# Fitting a nanobody to an Immunity protein 30 domain-containing protein

The target is an Immunity protein 30 domain-containing protein from unclassified Oscillospiraceae, possibly just one domain of it.

Target sequence: MSLLWMEHEPEFLHLVDTAFDHCQKEQTSYFDALPKHVQRIIYRDTRYNIDFLYTAYVLNDDKIMKDYASWLLRLMKSVLKDNLPEKTEDYVFRHFEHIRQAISEVIPAEKQAALFALIDCAQAGIREGDAVFPYRKRSVFAL

The binder is a 113-residue nanobody, with three binding loops (CDR1, CDR2 and CDR3) on a supporting framework.

Starting sequence: DVQLQASGGGSVQAGGSLRLSCVASQNDIFKYTMGWYRQVPGSQRERVALIIGDRTYYAGSVEGRFTISRDNAKNSIYLQMNNLKPEDSAVYYCRATHGAFYWGQGTQVTVSS

Here is the predicted structure of the unmutated complex.
Amino acid sequence: MSLLWMEHEPEFLHLVDTAFDHCQKEQTSYFDALPKHVQRIIYRDTRYNIDFLYTAYVLNDDKIMKDYASWLLRLMKSVLKDNLPEKTEDYVFRHFEHIRQAISEVIPAEKQAALFALIDCAQAGIREGDAVFPYRKRSVFAL
Amino acid sequence: DVQLQASGGGSVQAGGSLRLSCVASQNDIFKYTMGWYRQVPGSQRERVALIIGDRTYYAGSVEGRFTISRDNAKNSIYLQMNNLKPEDSAVYYCRATHGAFYWGQGTQVTVSS
């Protein structure tokens, strides 16, 4: 079973699409010209992050969100190395800002505070990622 | 990859109606998140409407006036635009999303007072 009421839920896809739009805007005028395989990676990663956020929300467990974000940062450093025009930490931090923006636009107000707190936990994990995360290959998104 | 062909733009007086069409080159349009975007010169494209499965979503400025619809048999989406206002004047684009963005060419809508 996928984690993944998201295959069935227009509301989930609406949130993913909205976060992906914010990511597109920030990467400026060249995002539409990116190779399709790069676009697919960014979309896939956006989808995975939102799915894991929902999992942490349902479980009411901010530690698993923090641990996930620390792991994600390590993975992105390994995959992207120093090929970004900015620090990988800043890139991953802003990716969660795009998700926060999408939540503010799409998700009912009564759920927003809990989701924002989980994003805060993810962003704290990003700042602590090199020092504290013990698991390198913990991935609910292993394909 | 999918190629999209938008049509149906034109000029109309305020209060009038237009219907935009967007035909996709590949079958299975139902698997895509489809949308209409518009752009005024000097600005970024902004989202007007989305259709995902049977659910539709609209920008606040057009809700109640515009209707997005999908016809899977014709591999098309539509945007019915009623009670048009001069601020609706823009180039309108359709977009398909399935892991990546695929844009149609624009169609001009001009609403005169």

The site lies on the target's helices. It includes acidic E11, D17 and D21, basic K36 and R40, and nonpolar or ring-bearing P10, L13, H14, F20, F31 and Y43. Numbering is sequential along each chain and follows no antibody scheme.

The structures here are computed, so read every binding effect as a prediction rather than a measurement. Each mutant is made from the best design so far and compared with it.

## 1. R55L, Y57F and G99K

What is the verdict on R55L, Y57F and G99K together? They are predicted to be highly detrimental.

In the starting CDR2, R55 rests on target P10 and forms a salt bridge with E11, while Y57 lies against target H14. G99 in CDR3 grazes target Q39, R40 and Y43. The mutant has no reliable modelled position on the target. Losing a charge pair or bringing lysine near target R40 could hurt, but no single replacement can be blamed.

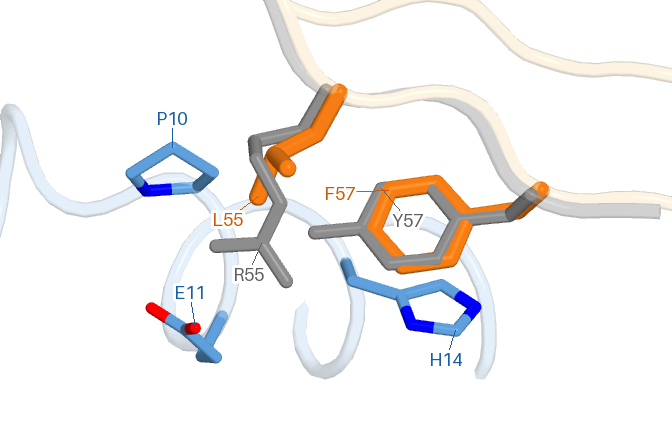
Y57F and R55L are shown with old side chains in gray, new ones in orange, and target P10, E11 and H14 in blue. The close-ups each come from a single predicted structure, whose polar contacts are dashed; some don't hold up in repeat predictions, and the text doesn't count them.

## 2. Y57S and R95H

True or false: the Y57S, R95H mutant would outperform the starting design. False, it is predicted to bind far worse.

Serine removes the ring that meets target H14. In CDR3, R95 forms salt bridges with target D17 and D21, which a shorter, mostly neutral histidine is unlikely to keep. Either loss might explain why no convincing complex emerges.

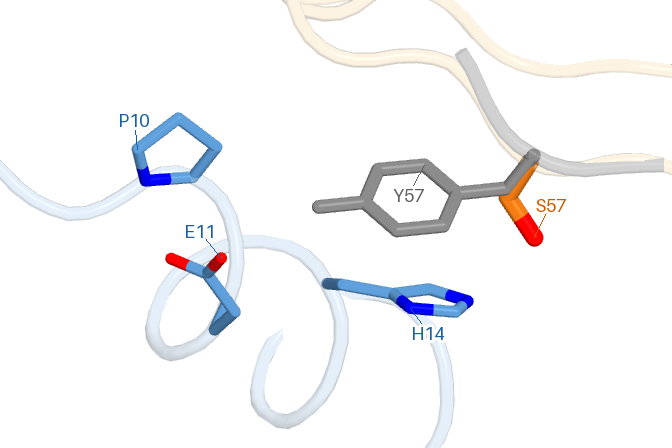
Y57S is overlaid on the earlier design's pose, near target P10, E11 and H14.

## 3. T33D and I52N

Does the T33D, I52N mutant gain or lose affinity? It is expected to lose a great deal.

T33 in CDR1 brushes target D17, so aspartate would bring like charges together. I52 in CDR2 nestles against target P10, L13 and H14, a largely nonpolar patch that probably suits asparagine poorly. Both explanations are tentative, since the mutant cannot be placed with confidence.

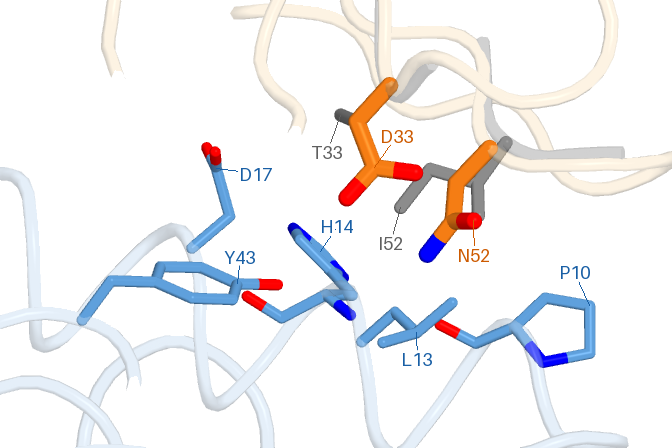
I52N and T33D are superimposed on the earlier pose, with target P10, L13, H14, D17 and Y43.

## 4. L50V

In which direction does L50V shift affinity? In neither; predicted affinity is about unchanged.

L50 in CDR2 makes only glancing contact with target H14 and D17, and the smaller valine just reaches D17. There seems to be little packing to lose. The starting design remains the best so far.

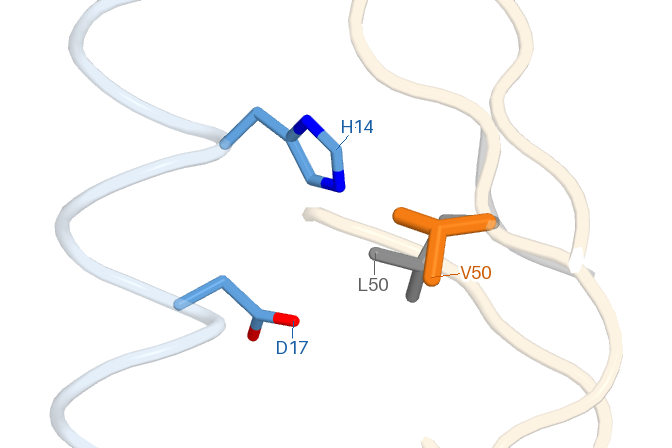
L50V is shown beside target H14 and D17.

## 5. I52Y and Y102F

How does the I52Y, Y102F mutant stack up against the best design so far? It falls far behind in predicted binding.

Tyrosine adds bulk where I52 fits against target P10, L13 and H14. In CDR3, Y102 leans on target K36 and hydrogen-bonds to R40, and phenylalanine lacks its hydroxyl. The mutant's placement is uncertain, and this pairing cannot separate crowding from a lost bond.

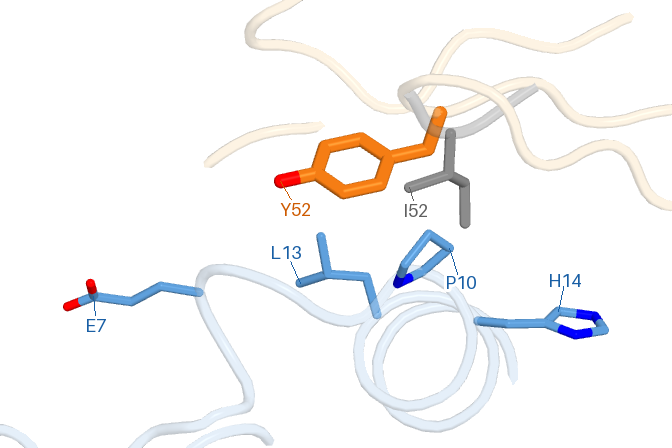
I52Y is laid onto the earlier pose, among target E7, P10, L13 and H14.

## 6. Y102G

What is the verdict on Y102G? It is roughly neutral for predicted binding.

Glycine gives up the hydrogen bond to target R40 and scarcely reaches K36. Elsewhere, target D17 gains a hydrogen bond from binder T97 and loses its salt bridge with binder R95. The tyrosine appears dispensable, but a tie is not carried forward.

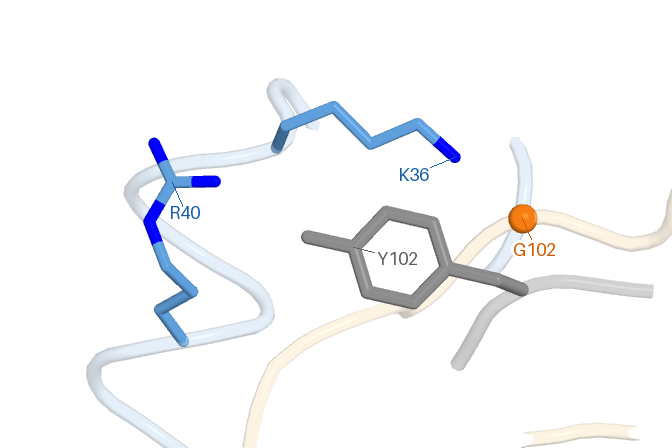
Y102G is shown with target K36 and R40.

## 7. Y102R

True or false: Y102R would improve on the best design so far. False, its computed binding is far worse.

Arginine puts a positive charge where tyrosine meets target K36 and R40, both positive themselves, and no dependable binding arrangement results. Since glycine is tolerated here, repulsion is a likelier cause than loss of the ring.

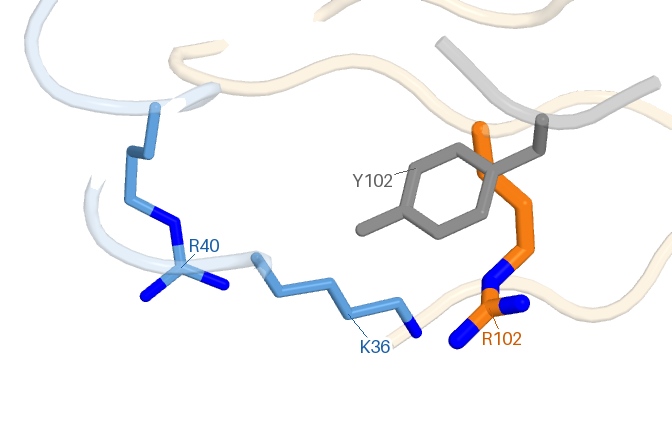
Y102R appears next to target K36 and R40.

## 8. I52Y

Does I52Y alone gain or lose affinity? It loses heavily, according to the prediction.

With nothing else changed, the nanobody no longer settles clearly on the target. This replacement could therefore account for mutant 5 by itself. The patch formed by target P10, L13 and H14 seems to accommodate compact isoleucine better than a large ring.

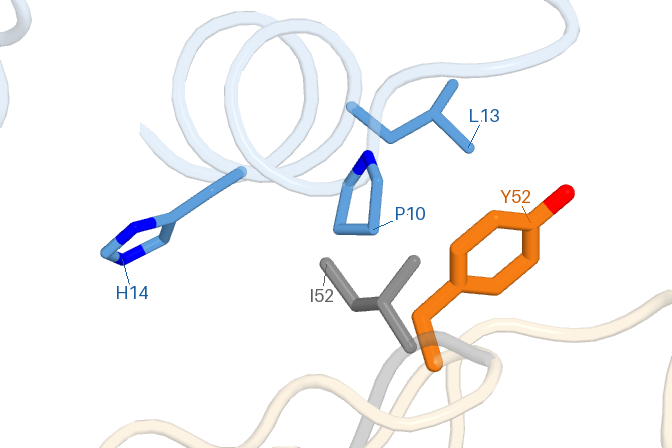
I52Y is overlaid on the earlier pose, with target P10, L13 and H14.

## 9. R95Y

Which way does R95Y move affinity? Downward; the predicted drop is large.

Arginine's broad, positively charged tip pairs with both target D17 and D21. Tyrosine cannot form those salt bridges, and the mutant yields no trustworthy complex. This single replacement suggests that the charge pairing helps anchor the nanobody.

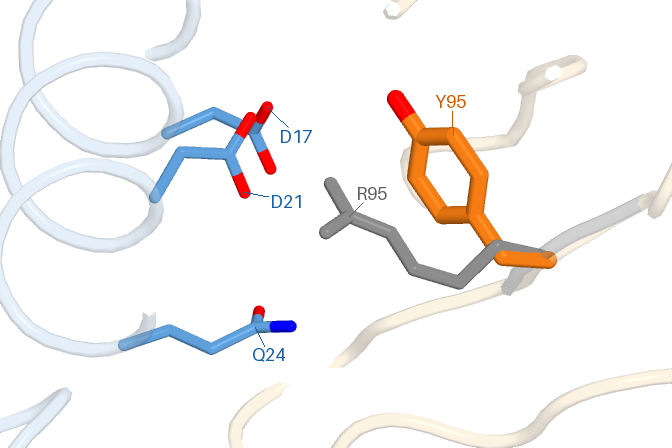
R95Y is superimposed on the earlier pose, near target D17, D21 and Q24.

## 10. Y57A and A100G

How does the Y57A, A100G mutant compare with the best design so far? Its modelled binding lags far behind.

Alanine strips away the ring lying against target H14. A100 in CDR3 only skims target K36, Q39 and R40, but glycine could loosen the loop. Either might underlie the mutant's uncertain placement. The starting design still stands.

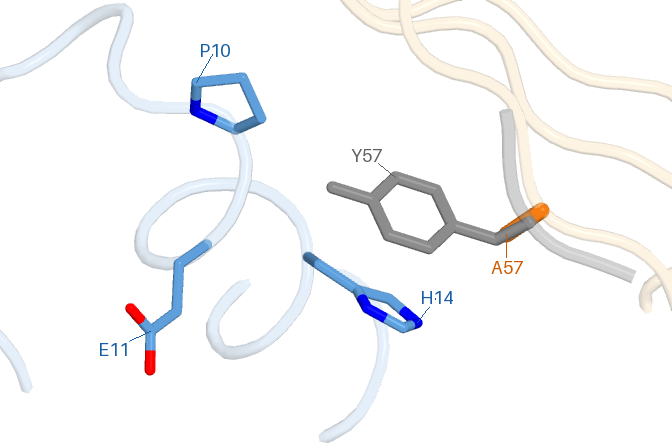
Y57A is shown near target P10, E11 and H14.

## 11. R55K

What is the verdict on R55K? It is predicted to be beneficial.

Lysine keeps the positive charge in CDR2 and the contact with target P10. Yet the salt bridge to target E11 disappears, as does one between binder D1 and target R40, so the contacts do not explain the gain. R55K is carried forward.

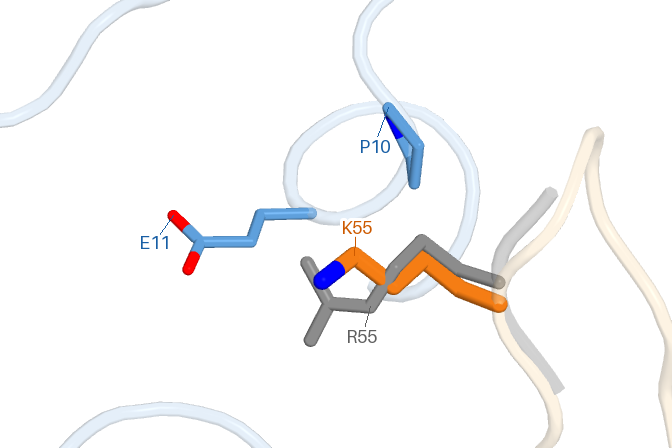
R55K appears beside target P10 and E11.

## 12. Y57R and F101V

True or false: adding Y57R and F101V would beat the best design so far. False, the mutant is expected to bind far less well.

R57 still lies against target H14. In CDR3, V101 keeps the backbone hydrogen bonds to target K36 and Q39 and the contact with F20, but loses phenylalanine's contact with target Q24. Binder R45 also loses its salt bridge with target D32, and binder L50 its packing against target D17. Removing either aromatic ring may weaken the fit.

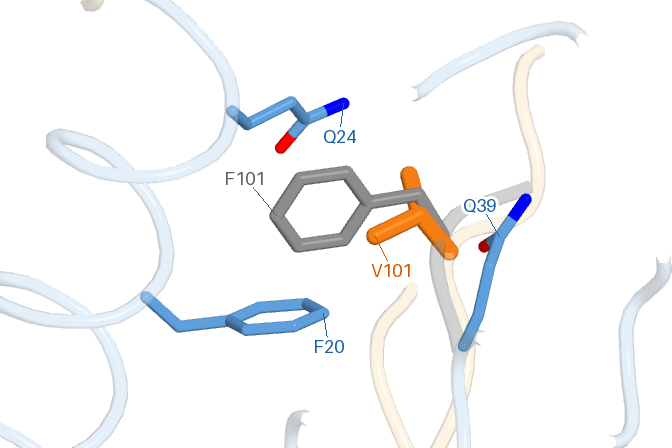
F101V is shown with target F20, Q24 and Q39.

## 13. T33P, Y57W and F101P

Does a mutant with T33P, Y57W and F101P gain or lose affinity? It gains predicted affinity.

W57 keeps tyrosine's contact with target H14, adds a hydrogen bond to it and extends to P10. P33 lightly touches target L13 as well as D17. P101 retains target F20 and the backbone bond to K36, but lets go of Q24 and Q39.

Elsewhere, binder K55 pairs with target E11, binder T97 hydrogen-bonds to target D17, and binder L50 shifts from target D17 to H14. Tryptophan's broader ring is a plausible contributor, though its effect is not isolated. All three replacements join R55K.

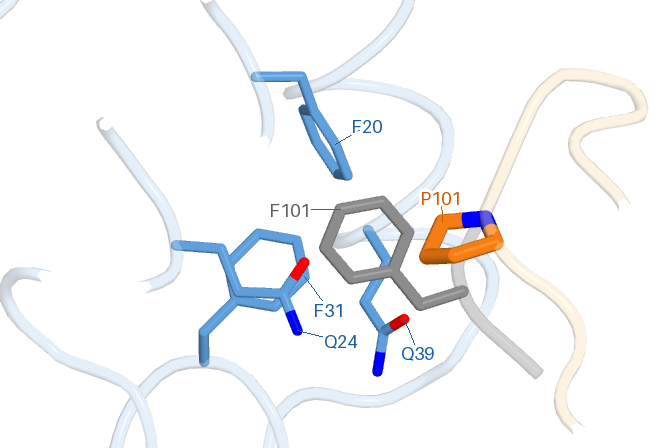
F101P is shown among target F20, Q24, F31 and Q39.

## 14. L50T and K55R

In which direction do L50T and K55R shift affinity? In neither; computed affinity stays about level.

Like the residues they replace, T50 meets target H14 and R55 engages target P10 and E11. Binder P33 gains packing against target D17, while binder R47 loses its salt bridge there and binder W57 its hydrogen bond to target H14. Lysine's earlier advantage may depend on its neighbours or be offset by T50. Neither replacement is kept.

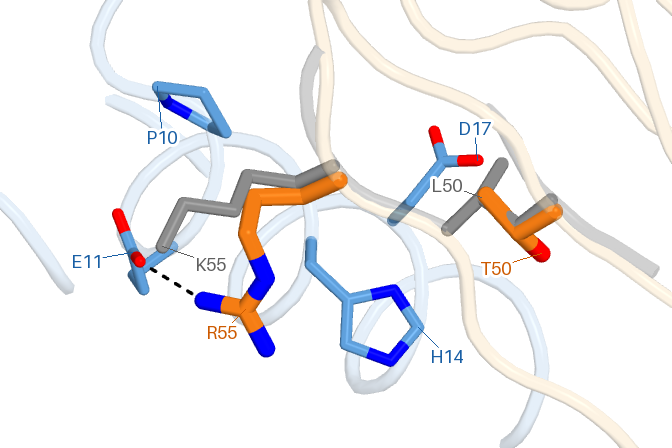
K55R and L50T appear with target P10, E11, H14 and D17.

## 15. R95P

How does R95P stack up against the best design so far? It is far behind in predicted binding.

Proline cannot reproduce the salt bridges to target D17 and D21, and it may distort the base of CDR3. As with histidine and tyrosine here, no reliable complex is found, which points to the missing arginine as a shared cause.

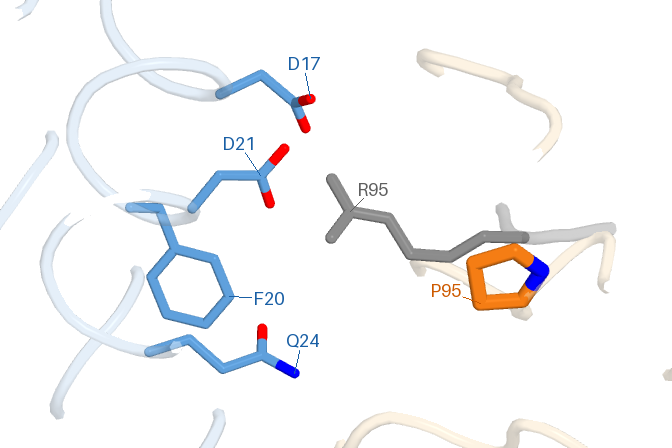
R95P is laid onto the earlier pose, near target D17, F20, D21 and Q24.

## 16. L50I and P101M

What is the verdict on L50I with P101M? The pair benefits predicted binding.

I50 sits against target D17 as well as H14. The long, flexible M101 reaches beyond target F20 to Q24 and F31, and its backbone bonds to both target K36 and Q39. Binder P33 now rests on target D17 and binder T97 on target F20, while binder G99 forms a backbone-to-backbone hydrogen bond with target R40.

In exchange, binder R45 and R47 lose salt bridges to target D32 and D21 respectively, and binder A100 loses its packing against target R40. Fuller packing elsewhere may outweigh these losses, though neither replacement can claim the gain alone. Both are carried forward.

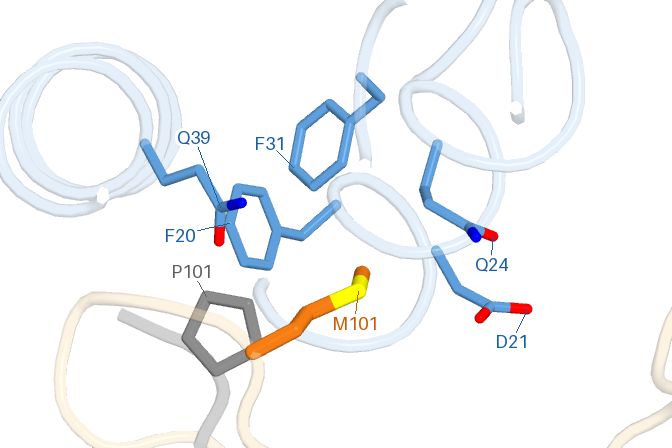
P101M is shown with target F20, D21, Q24, F31 and Q39.

## 17. P33A, I52W and G99R

True or false: the P33A, I52W, G99R mutant would outperform the best design so far. False, it is predicted to fall far short.

Alanine removes the proline ring resting on target D17. Tryptophan may crowd target P10, L13 and H14, as tyrosine seems to. Arginine adds positive charge where G99 bonds to the backbone of target R40. With no credible placement for the mutant, these possible causes remain entangled.

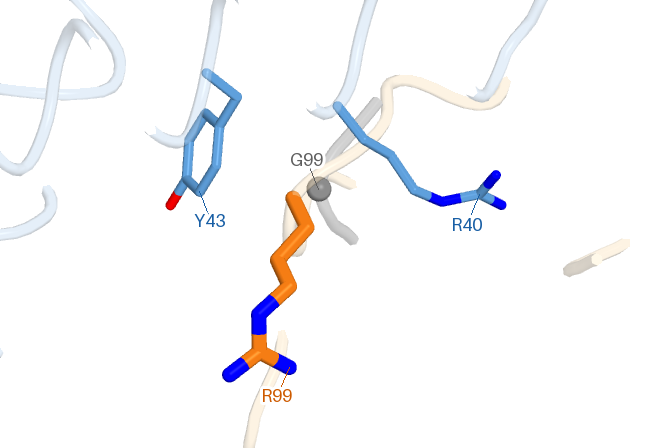
G99R is overlaid on the earlier pose, beside target R40 and Y43.

## What this target wants from a binder

The best design overall is mutant 16, which carries T33P, L50I, R55K, Y57W and F101M. It is predicted to bind far better than the start, and its interface is modelled with confidence.

Final sequence: DVQLQASGGGSVQAGGSLRLSCVASQNDIFKYPMGWYRQVPGSQRERVAIIIGDKTWYAGSVEGRFTISRDNAKNSIYLQMNNLKPEDSAVYYCRATHGAMYWGQGTQVTVSS

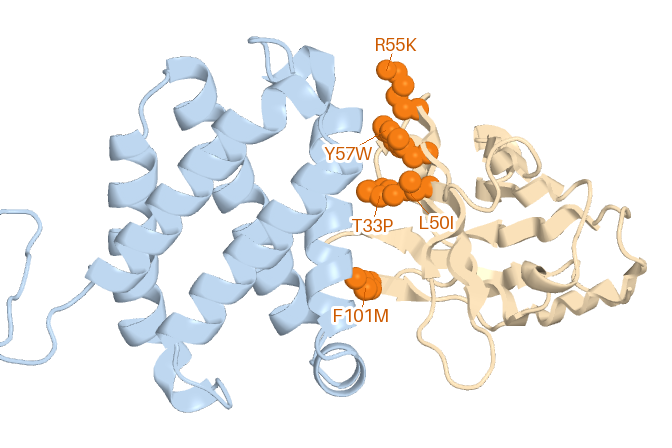
The final complex has the target in pale blue and the binder in pale orange, with side chains that differ from the start as orange spheres.

The predictions favor keeping arginine at binder position 95, opposite target D17 and D21, and compact, nonpolar isoleucine at 52, against target P10, L13 and H14. Single replacements support both choices, as well as lysine at 55 near target P10 and E11, although arginine there ties when paired with T50.

On the evidence of combined replacements, they also favor a broad aromatic ring at 57 over target H14, a long nonpolar side chain at 101 reaching target F20, Q24 and F31, and proline at 33 and isoleucine at 50 beside target D17. The binder's framework residues D1, Y37, Q44 and R47 add polar contacts, but their importance is untested.

The predictions argue against a bulky ring at 52, loss of arginine at 95, and positive charge at 102, which otherwise tolerates even glycine. Less certainly, because other replacements accompany them, they disfavor aspartate at 33, asparagine at 52, a nonaromatic residue at 57 and a basic one in place of glycine at 99.